The target is profilin, here a version from the fungal group saccharomyceta; profilins are small proteins best known for binding actin. The binder is a nanobody, a single antibody domain that makes contact mainly through three loops, CDR1 to CDR3. Residues in both chains are numbered sequentially along the sequences shown, not by an antibody scheme.

Target sequence (profilin): MALQPNEIGEIVQGFDNPAGLQSNGLHIQGQKFMLLRADDRSIYGRHDAEGVICVRTKQTVLIAHYPPTVQAGEATKIVEQLADYLIGVQY

Starting nanobody: QVQLVETGGGLVQPGGSLRLSCAASGFTFSSADLGWARQVPGKGLEWVSYINDDGNTYYQDSVKGRFTISRDNAKSTVYLQMNSLKPEDTAVYYCATHQFDRGSYTLDESWGQGTQVTVSS

Predicted starting complex, target first:
């Protein structure tokens, strides 16, 4: 998945200050996603039956897009569990 | 057990109005986010409107200014007021909820069975 630099910037800033995402929406490869939640660790979005999950660890930001065949809760669990693992090894 | 039951659909002429209701049970309604999505036969699902537990709302561009989402936490019910209806609004409308648990970083998504809205002469 190739994100545009401005899309990455909006996501990274959204973890500390979600106001920009709340006003402009979350953009992934030019597609606007409805913002579900945004806090210091996690940002979730939906577009149609698709979704995105962004999770910040200590040194990385995980960004996952899930297709219509994957349930939002299942995708969230996978990404958040990976984030827990990375945080646990200081990454 | 989470249950979402949509009512208020039906046949209406172009320019008319309908109000959809979604009665919810089996979860703490006041801390959940709720929304409406619709599906035209043979096409994909699209989100129409959404309301967070703090009252923030979202509207798809094609319905903005015509549709209004609201929630009544005392009745555990979310509403979609649909005005100035167009034939393009014909779809099955589904109620959905998201329950986010900050402690476990989980997101649960649940759907109703849908209600038909038909806008036709």
């Amino acid at each position: 998945m190739a994100l545009q630099p401005n899309e990455i910037g909006e996501i990274v800033q959204g973890f500390d200050n979600p106001a920009g995402l709340q006003s402009n929406g979350l953009h992934i490869q030019g597609q606007k996603f409805m913002l579900l939640r945004a806090d210091d660790r996690s940002i979730y979005g939906r577009h149609d039956a698709e979704g995105v999950i962004c999770v910040r660890t200590k040194q990385t930001v995980l960004i996952a897009h899930y297709p219509p065949t994957v349930q939002a809760g299942e995708a969230t669990k996978i990404v958040e569990q990976l984030a827990d693992y990375l945080i646990g090894v200081q990454y | 057990q989470v249950q979402l039951v949509e009512t208020g659909g039906g046949l209406v002429q172009p320019g008319g109005s309908l109000r959809l209701s979604c009665a919810a049970s089996g979860f703490t309604f006041s801390s959940a986010d709720l929304g409406w999505a619709r599906q035209v036969p043979g096409k994909g699902l699209e989100w129409v409107s959404y309301i967070n537990d703090d009252g923030n709302t979202y509207y798809q561009d094609s319905v903005k200014g015509r549709f209004t989402i609201s929630r009544d936490n005392a009745k555990s019910t979310v509403y979609l007021q649909m005005n100035s209806l167009k034939p393009e609004d014909t779809a099955v409308y589904y109620c959905a909820t998201h329950q986010f648990d900050r402690g476990s970083y989980t997101l649960d998504e649940s759907w109703g069975q849908g209600t038909q809205v038909t806008v036709s002469s």

In the starting model, CDR2 lies against a strand of profilin. The binder's Tyr50 packs on the target's Met34 and Leu36, Tyr58 also covers Met34, and Asn52 hydrogen-bonds to the backbone of Leu36. Two binder acids, Asp33 in CDR1 and Asp53 in CDR2, form salt bridges with the target's Arg37. From CDR3, His98 packs on Leu36, Phe100 on Arg37 and Tyr44, Tyr105 on Arg41 and Glu80, and Leu107 on Tyr44 and Thr76, while Glu109 pairs with Arg46. The framework's Trp47 rests on Met34, Arg46 and Asp48.

Each round made a few replacements in the template, the best design so far. Structures and outcomes alike came from a structure prediction model's view of the interface; nothing was measured in a lab, and whether any of these designs binds is unknown.

The first round tried D33Q/Y58F/L107S, one replacement in each CDR. The set was strongly disfavored by the calculation, and the template stayed as it was. Asp33 had paired with profilin's Arg37, Tyr58 had covered Met34, and Leu107 had packed on Tyr44 and Thr76. The model did not settle on a reliable arrangement for the variant, so its new contacts can't be read. Losing a charge that faced an arginine may have contributed, but the three changes can't be separated.

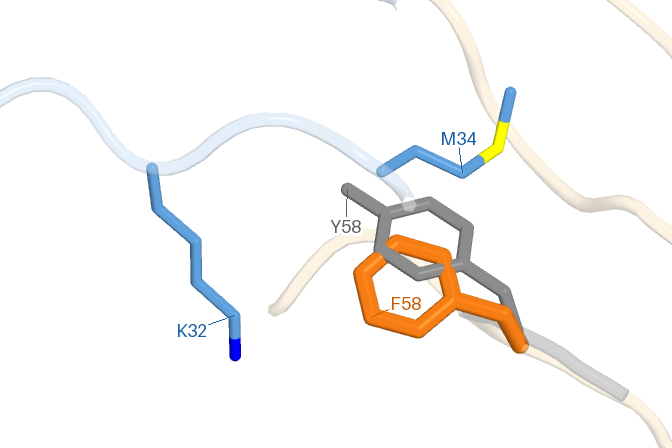
Y58F near profilin's Lys32 and Met34, with the old side chain in gray, the new one in orange and the target's residues in blue. Here and below, any dashes link polar atoms that lie close in one sampled model; only those that persist from model to model count as bonds in the text.

Round two placed F100Y/L107E in CDR3, and it came out far behind in the prediction. The template was kept. Phe100 had packed on the target's Arg37 and Tyr44, and Leu107 on Tyr44 and Thr76. Again the predicted complex was too uncertain to interpret. One plausible problem is the glutamate, which puts a charge where a greasy side chain had been packing.

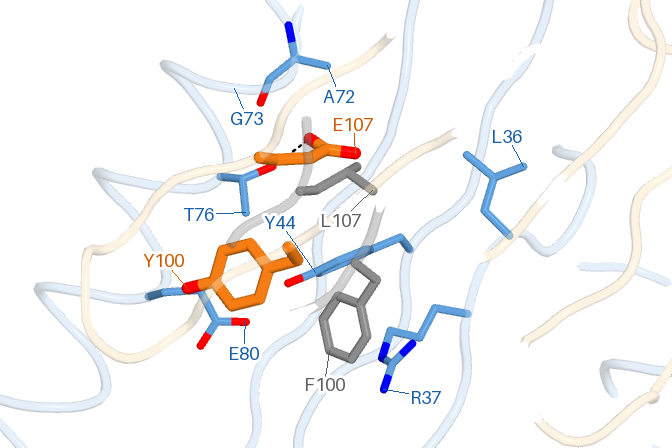
F100Y and L107E in CDR3, with profilin's Leu36, Arg37, Tyr44 and Thr76 among the residues drawn.

With D33N/Y58I, the third round returned to CDR1 and CDR2. The pair was predicted to be highly deleterious and was not carried forward. Asparagine is close in size to aspartate but has no charge to pair with the target's Arg37, and isoleucine lacks the aromatic ring that Tyr58 had laid on Met34. Either loss could matter; without a dependable model of the complex, the contacts don't say which did.

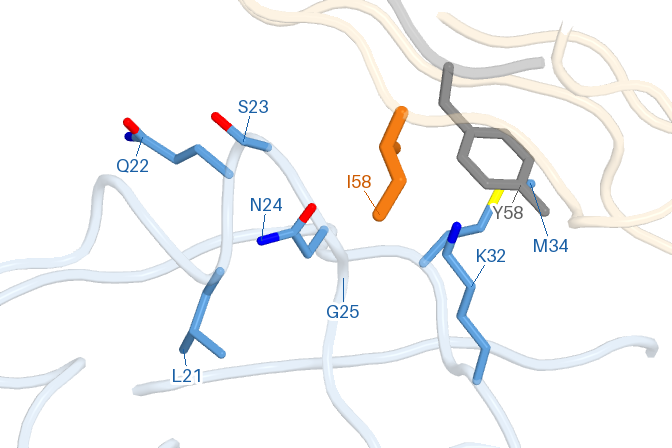
Y58I in CDR2, beside profilin's Gln22, Asn24, Lys32 and Met34.

Next came Y50R/D53S in CDR2 with Y105T in CDR3. The calculation called this combination roughly neutral, so the template did not change. Arg50 still packed on the target's Met34 and Leu36 and added hydrogen bonds to the backbone of Leu35 and Leu36. Against that, both salt bridges to Arg37 disappeared, Ser53 touched nothing steadily, and Thr105 kept Glu80 but lost Arg41. Gains and losses seem to have offset each other.

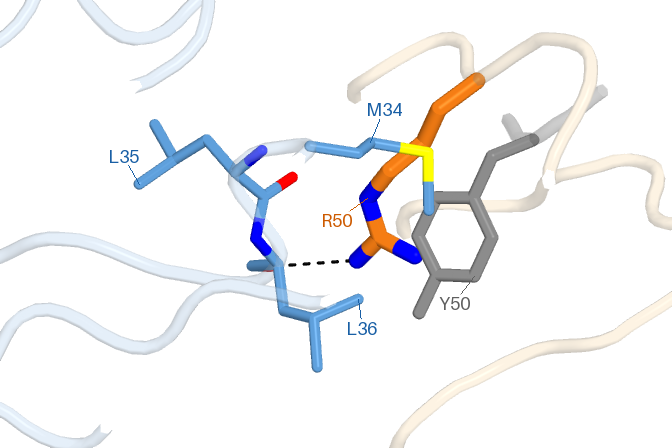
Y50R over profilin's Met34, Leu35 and Leu36.

The fifth round combined N52R in CDR2 with S104T/L107M in CDR3. It came out ahead in the prediction and became the new template. The contacts only partly explain this: Arg52 gave up a hydrogen bond to the Leu36 backbone and ended near the target's Arg37, a like charge, while residue 104 had no steady contact before or after. Met107 moved its packing from Tyr44 to Ala72 and kept Thr76. Methionine's flexible, nonpolar chain may suit that surface, though the gain belongs to the set.

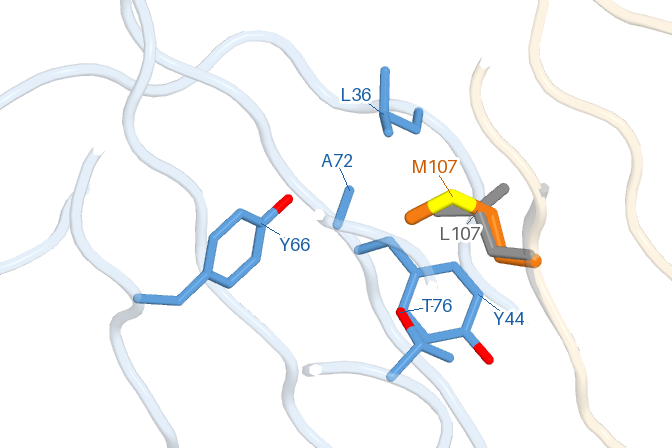
L107M in CDR3, with profilin's Tyr44, Ala72 and Thr76 among the residues drawn.

To that template, the sixth round applied D54N/H98G/M107L. The result was predicted to be far worse, and the template stood. Asp54 had no steady partner, His98 packed on the target's Leu36, and Met107 covered Ala72 and Thr76. The new complex was not modelled with confidence. Glycine has no side chain with which to replace the histidine's packing, which is a likely cost, but the round does not isolate it.

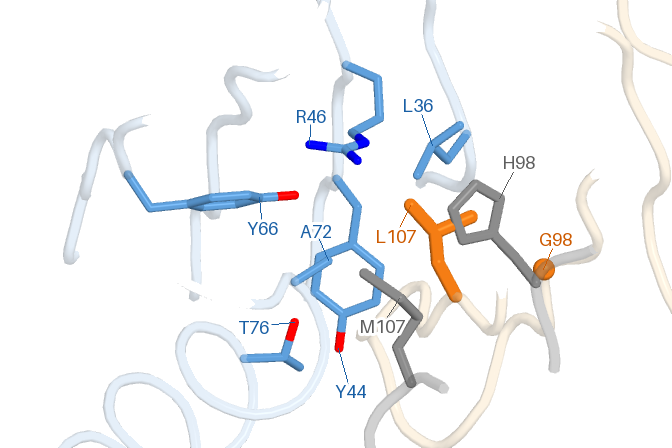
H98G and M107L in CDR3, with profilin's Leu36, Ala72 and Thr76 among the residues drawn.

R52F/T57I in CDR2 and Y105H in CDR3 made up round seven, which was favored by the calculation and became the template. Phe52 left the neighborhood of the target's Arg37 and packed on Gln22 and Leu35. Asp54 and Asn56 now hydrogen-bonded to Gln22, Ile57 made only slight contact there, and His105 held the same two residues as the tyrosine before it, Arg41 and Glu80. Both aspartate salt bridges to Arg37 were lost, so the new aromatic packing may have more than compensated for them.

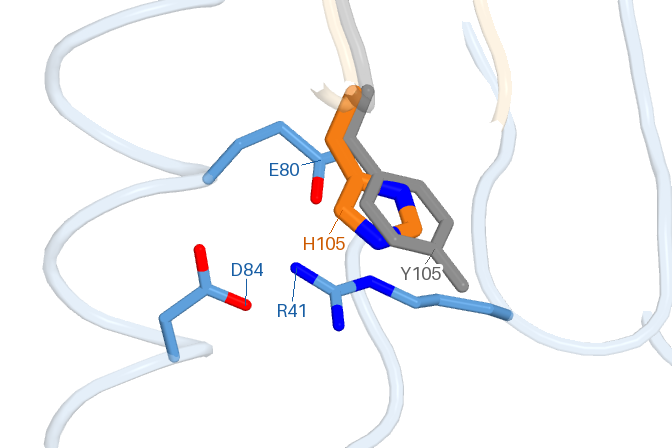
Y105H in CDR3, beside profilin's Arg41, Glu80 and Asp84.

Round eight shortened three side chains with F52L/Y58S/F100S. Together they were predicted to be strongly deleterious, and the template was retained. Leu52 shifted from the target's Gln22 and Leu35 to Leu36, Ser58 kept Met34 but dropped Lys32, and Ser100 held only Arg37, giving up Leu36 and Tyr44. Asp54 also lost its hydrogen bond to Gln22. The shared theme is probably lost aromatic surface.

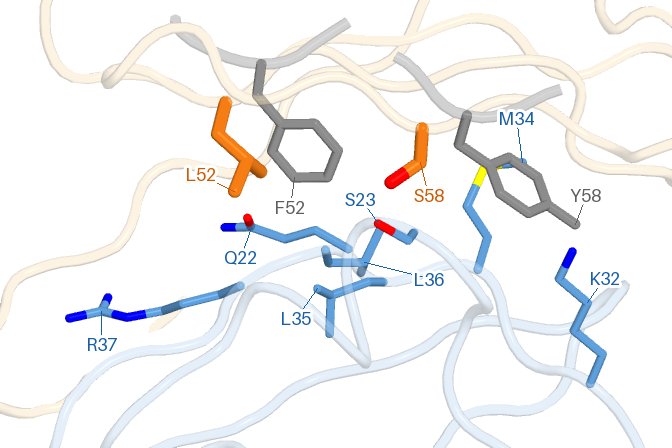
F52L and Y58S in CDR2, with profilin's Gln22, Lys32, Met34 and Leu36 among the residues drawn.

The next pair, Y50L in CDR2 and H105W in CDR3, fell far behind in the prediction, leaving the template in place. Yet both new residues kept the target contacts of the old ones: Leu50 on Met34 and Leu36, Trp105 on Arg41 and Glu80. The visible damage was next door, where Phe52 slid from Gln22 to Leu36 and the Gln22 contacts of Asp54 and Asn56 thinned. Tryptophan's bulk may be hard to fit, but the contacts alone don't settle it.

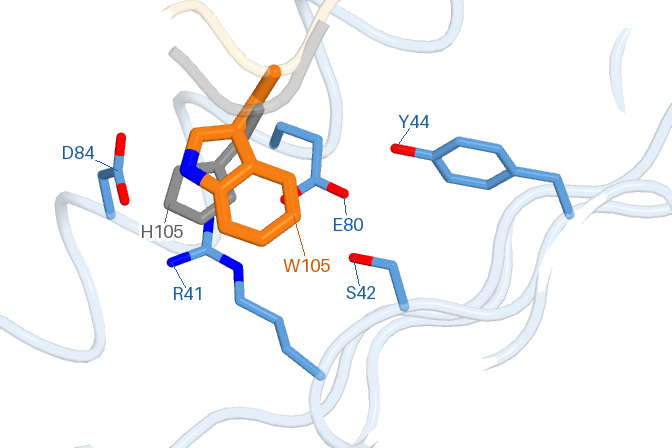
H105W in CDR3, with profilin's Arg41, Glu80 and Asp84 among the residues drawn.

Round ten tested D54N in CDR2 with F100Y in CDR3. The double replacement was predicted to be beneficial and became the template. Asn54 kept the hydrogen bond to the target's Gln22 without the negative charge. Tyr100 stayed packed on Arg37 and Tyr44, and it exchanged packing on Leu36 for a hydrogen bond to that residue's backbone. The tyrosine's added hydroxyl, able to make such a bond, may account for part of the gain.

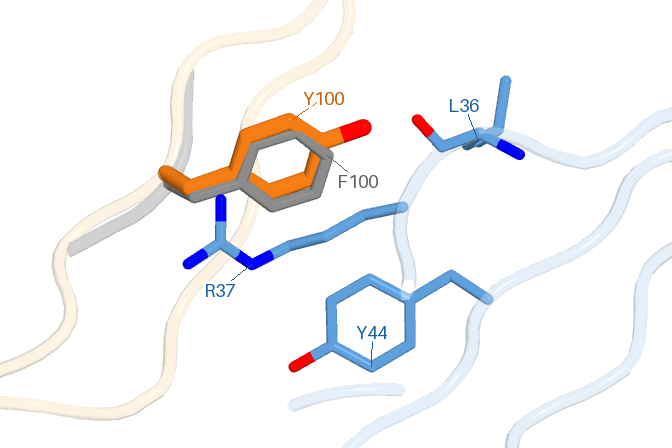
F100Y in CDR3, over profilin's Leu36, Arg37 and Tyr44.

F52Y/R102D followed, and the calculation was about even between it and the template, which therefore stayed. Tyr52 kept the packing on the target's Gln22 and Leu35 and added a hydrogen bond to the Leu35 backbone. Arg102, in CDR3, had paired with Asp39 and Asp40 while sitting near Arg37; Asp102 reversed this, pairing with Arg37 but crowding Asp39. Tyr100 lost its bond to the Leu36 backbone. The charge swap looks like an even trade.

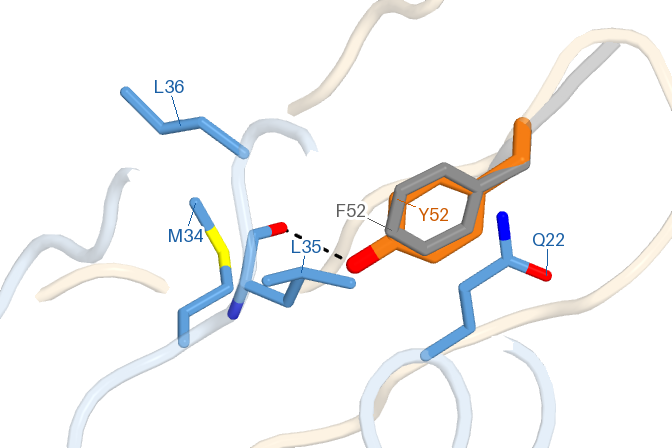
F52Y in CDR2, near profilin's Gln22, Met34, Leu35 and Leu36.

Round twelve changed three CDR2 positions at once with Y50D/F52S/Y58F. It was heavily disfavored by the calculation and was dropped. The nanobody shifted on the target: Asp50 lost Met34, Ser52 touched nothing steadily, and Phe58 moved onto Gln22 and Leu35, where Phe52 had been. Asp33 regained its salt bridge with Arg37, but the contacts of Asn54 and Asn56 with Gln22 were gone. Small or charged side chains probably can't replace the lost aromatic packing.

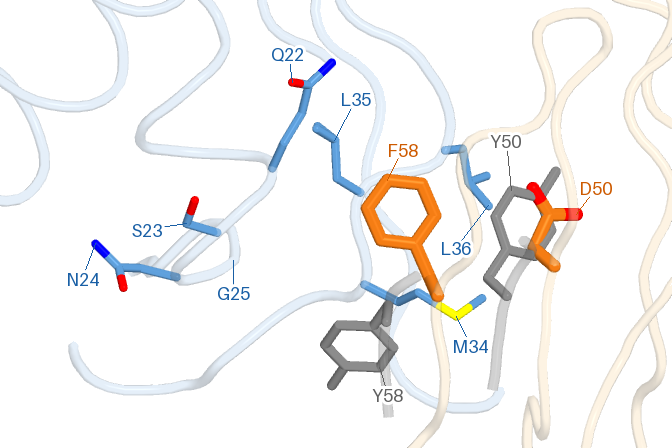
Y50D and Y58F in CDR2, with profilin's Gln22, Asn24, Met34 and Leu35 among the residues drawn.

Another three-part set, Y50D/N54E in CDR2 with Y100F in CDR3, was predicted to be far worse, so the template remained. In that template, Tyr50 covered the target's Met34 and Leu36, Asn54 bonded to Gln22, and Tyr100 bonded to the Leu36 backbone. The variant's complex could not be modelled reliably. Burying an acid against Met34 and Leu36 is the likeliest fault, though the other two changes may share it.

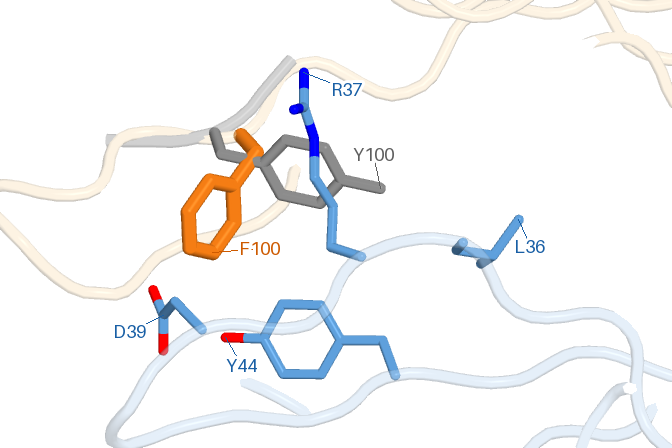
Y100F in CDR3, with profilin's Leu36, Arg37, Asp39 and Tyr44.

The fourteenth round, F52D/Y100F/H105Y, came out well behind in the prediction and left the template unchanged. Asp52 made no steady contact, and the neighboring bonds from Asn54 and Asn56 to the target's Gln22 vanished with the aromatic ring. Phe100 kept Arg37 and Tyr44 but not the Leu36 backbone bond, while Tyr105 still packed on Arg41 and Glu80. Asp33 again paired with Arg37, evidently without making up for the rest.

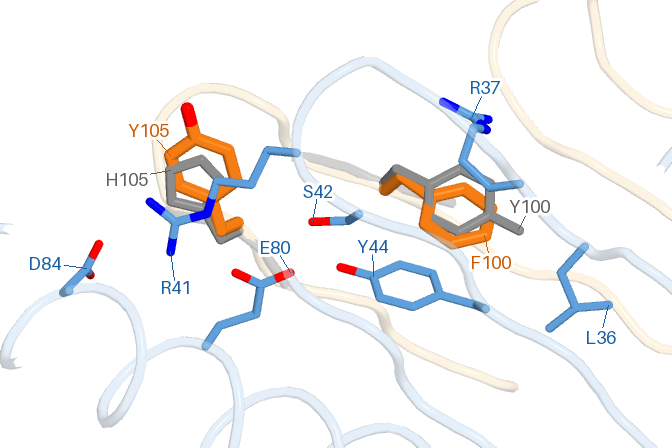
Y100F and H105Y in CDR3, with profilin's Leu36, Arg37, Arg41 and Glu80 among the residues drawn.

In Y50V/Y58M/T106G, two CDR2 tyrosines and a CDR3 threonine were replaced. The prediction was strongly against it, and the template held. Val50 made only slight contact with Met34, Leu35 and Leu36. Met58 still reached Asn24 and Met34 but lost Lys32, and residue 106 had no steady contact either way. Trp47 let go of the target's Asp48 and leaned on Leu36, perhaps filling space the smaller valine left open.

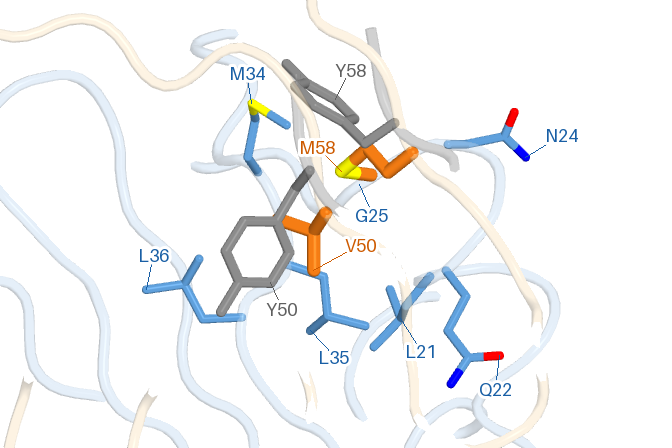
Y50V and Y58M in CDR2, with profilin's Gln22, Asn24, Met34 and Leu36 among the residues drawn.

The last round joined Y50I/F52S in CDR2 to M107Y in CDR3. It was predicted to be much worse than the template and was not adopted. Ile50 kept the target's Leu36 but not Met34, Ser52 lost Gln22 and Leu35, and Tyr107 moved from Ala72 to Gly73. The nanobody shifted again, and Trp47 lost Asp48. Lost aromatic surface in CDR2 is a reasonable suspect, with the larger residue 107 possibly adding to the trouble.

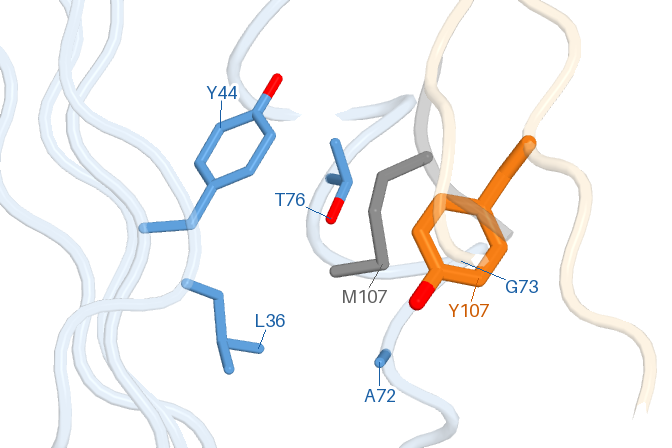
M107Y in CDR3, beside profilin's Tyr44, Ala72, Gly73 and Thr76.

The best design overall is therefore the one from round ten, which combines N52F, D54N, T57I, F100Y, S104T, Y105H and L107M and is predicted to be far better than the start.

Final nanobody: QVQLVETGGGLVQPGGSLRLSCAASGFTFSSADLGWARQVPGKGLEWVSYIFDNGNIYYQDSVKGRFTISRDNAKSTVYLQMNSLKPEDTAVYYCATHQYDRGTHTMDESWGQGTQVTVSS

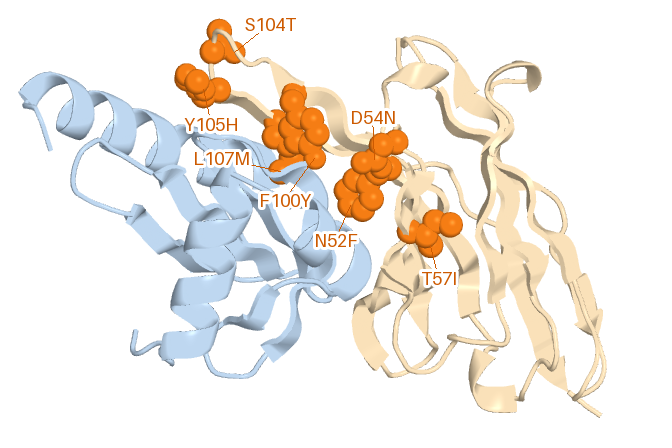
The whole final complex, with profilin in pale blue, the nanobody in pale orange and the side chains that differ from the start as orange spheres.

What do the predictions favor against this face of profilin? In CDR2, they favor aromatic side chains. Tyr50 and Tyr58 cover the target's Met34, and no replacement at either position came out ahead, although Y50R was part of a neutral set. At position 52, phenylalanine or tyrosine packs on Gln22 and Leu35, while every set with leucine, serine or aspartate there fell far behind. Asn54 and Asn56 suit Gln22 because they can hydrogen-bond without carrying a charge.

In CDR3, His98 packs on Leu36, and the one set that removed it did badly. Position 100 wants an aromatic ring over Arg37 and Tyr44, with tyrosine apparently preferred for its extra bond to the Leu36 backbone. Histidine at 105 appeared in the improved designs, and tryptophan in a poor one. Methionine seems to suit 107 beside Ala72, whereas serine, glutamate and tyrosine all came in losing sets. Position 102 tolerated either charge, since profilin offers both acids and an arginine there.

The things to avoid are acids against Met34 and Leu36, and small side chains where aromatic ones pack. Salt bridges to Arg37 from Asp33 or Asp53 are not essential in the model, as the best design lacks both. Because nearly every round changed several residues together, these are leanings, and single replacements would be the way to test them.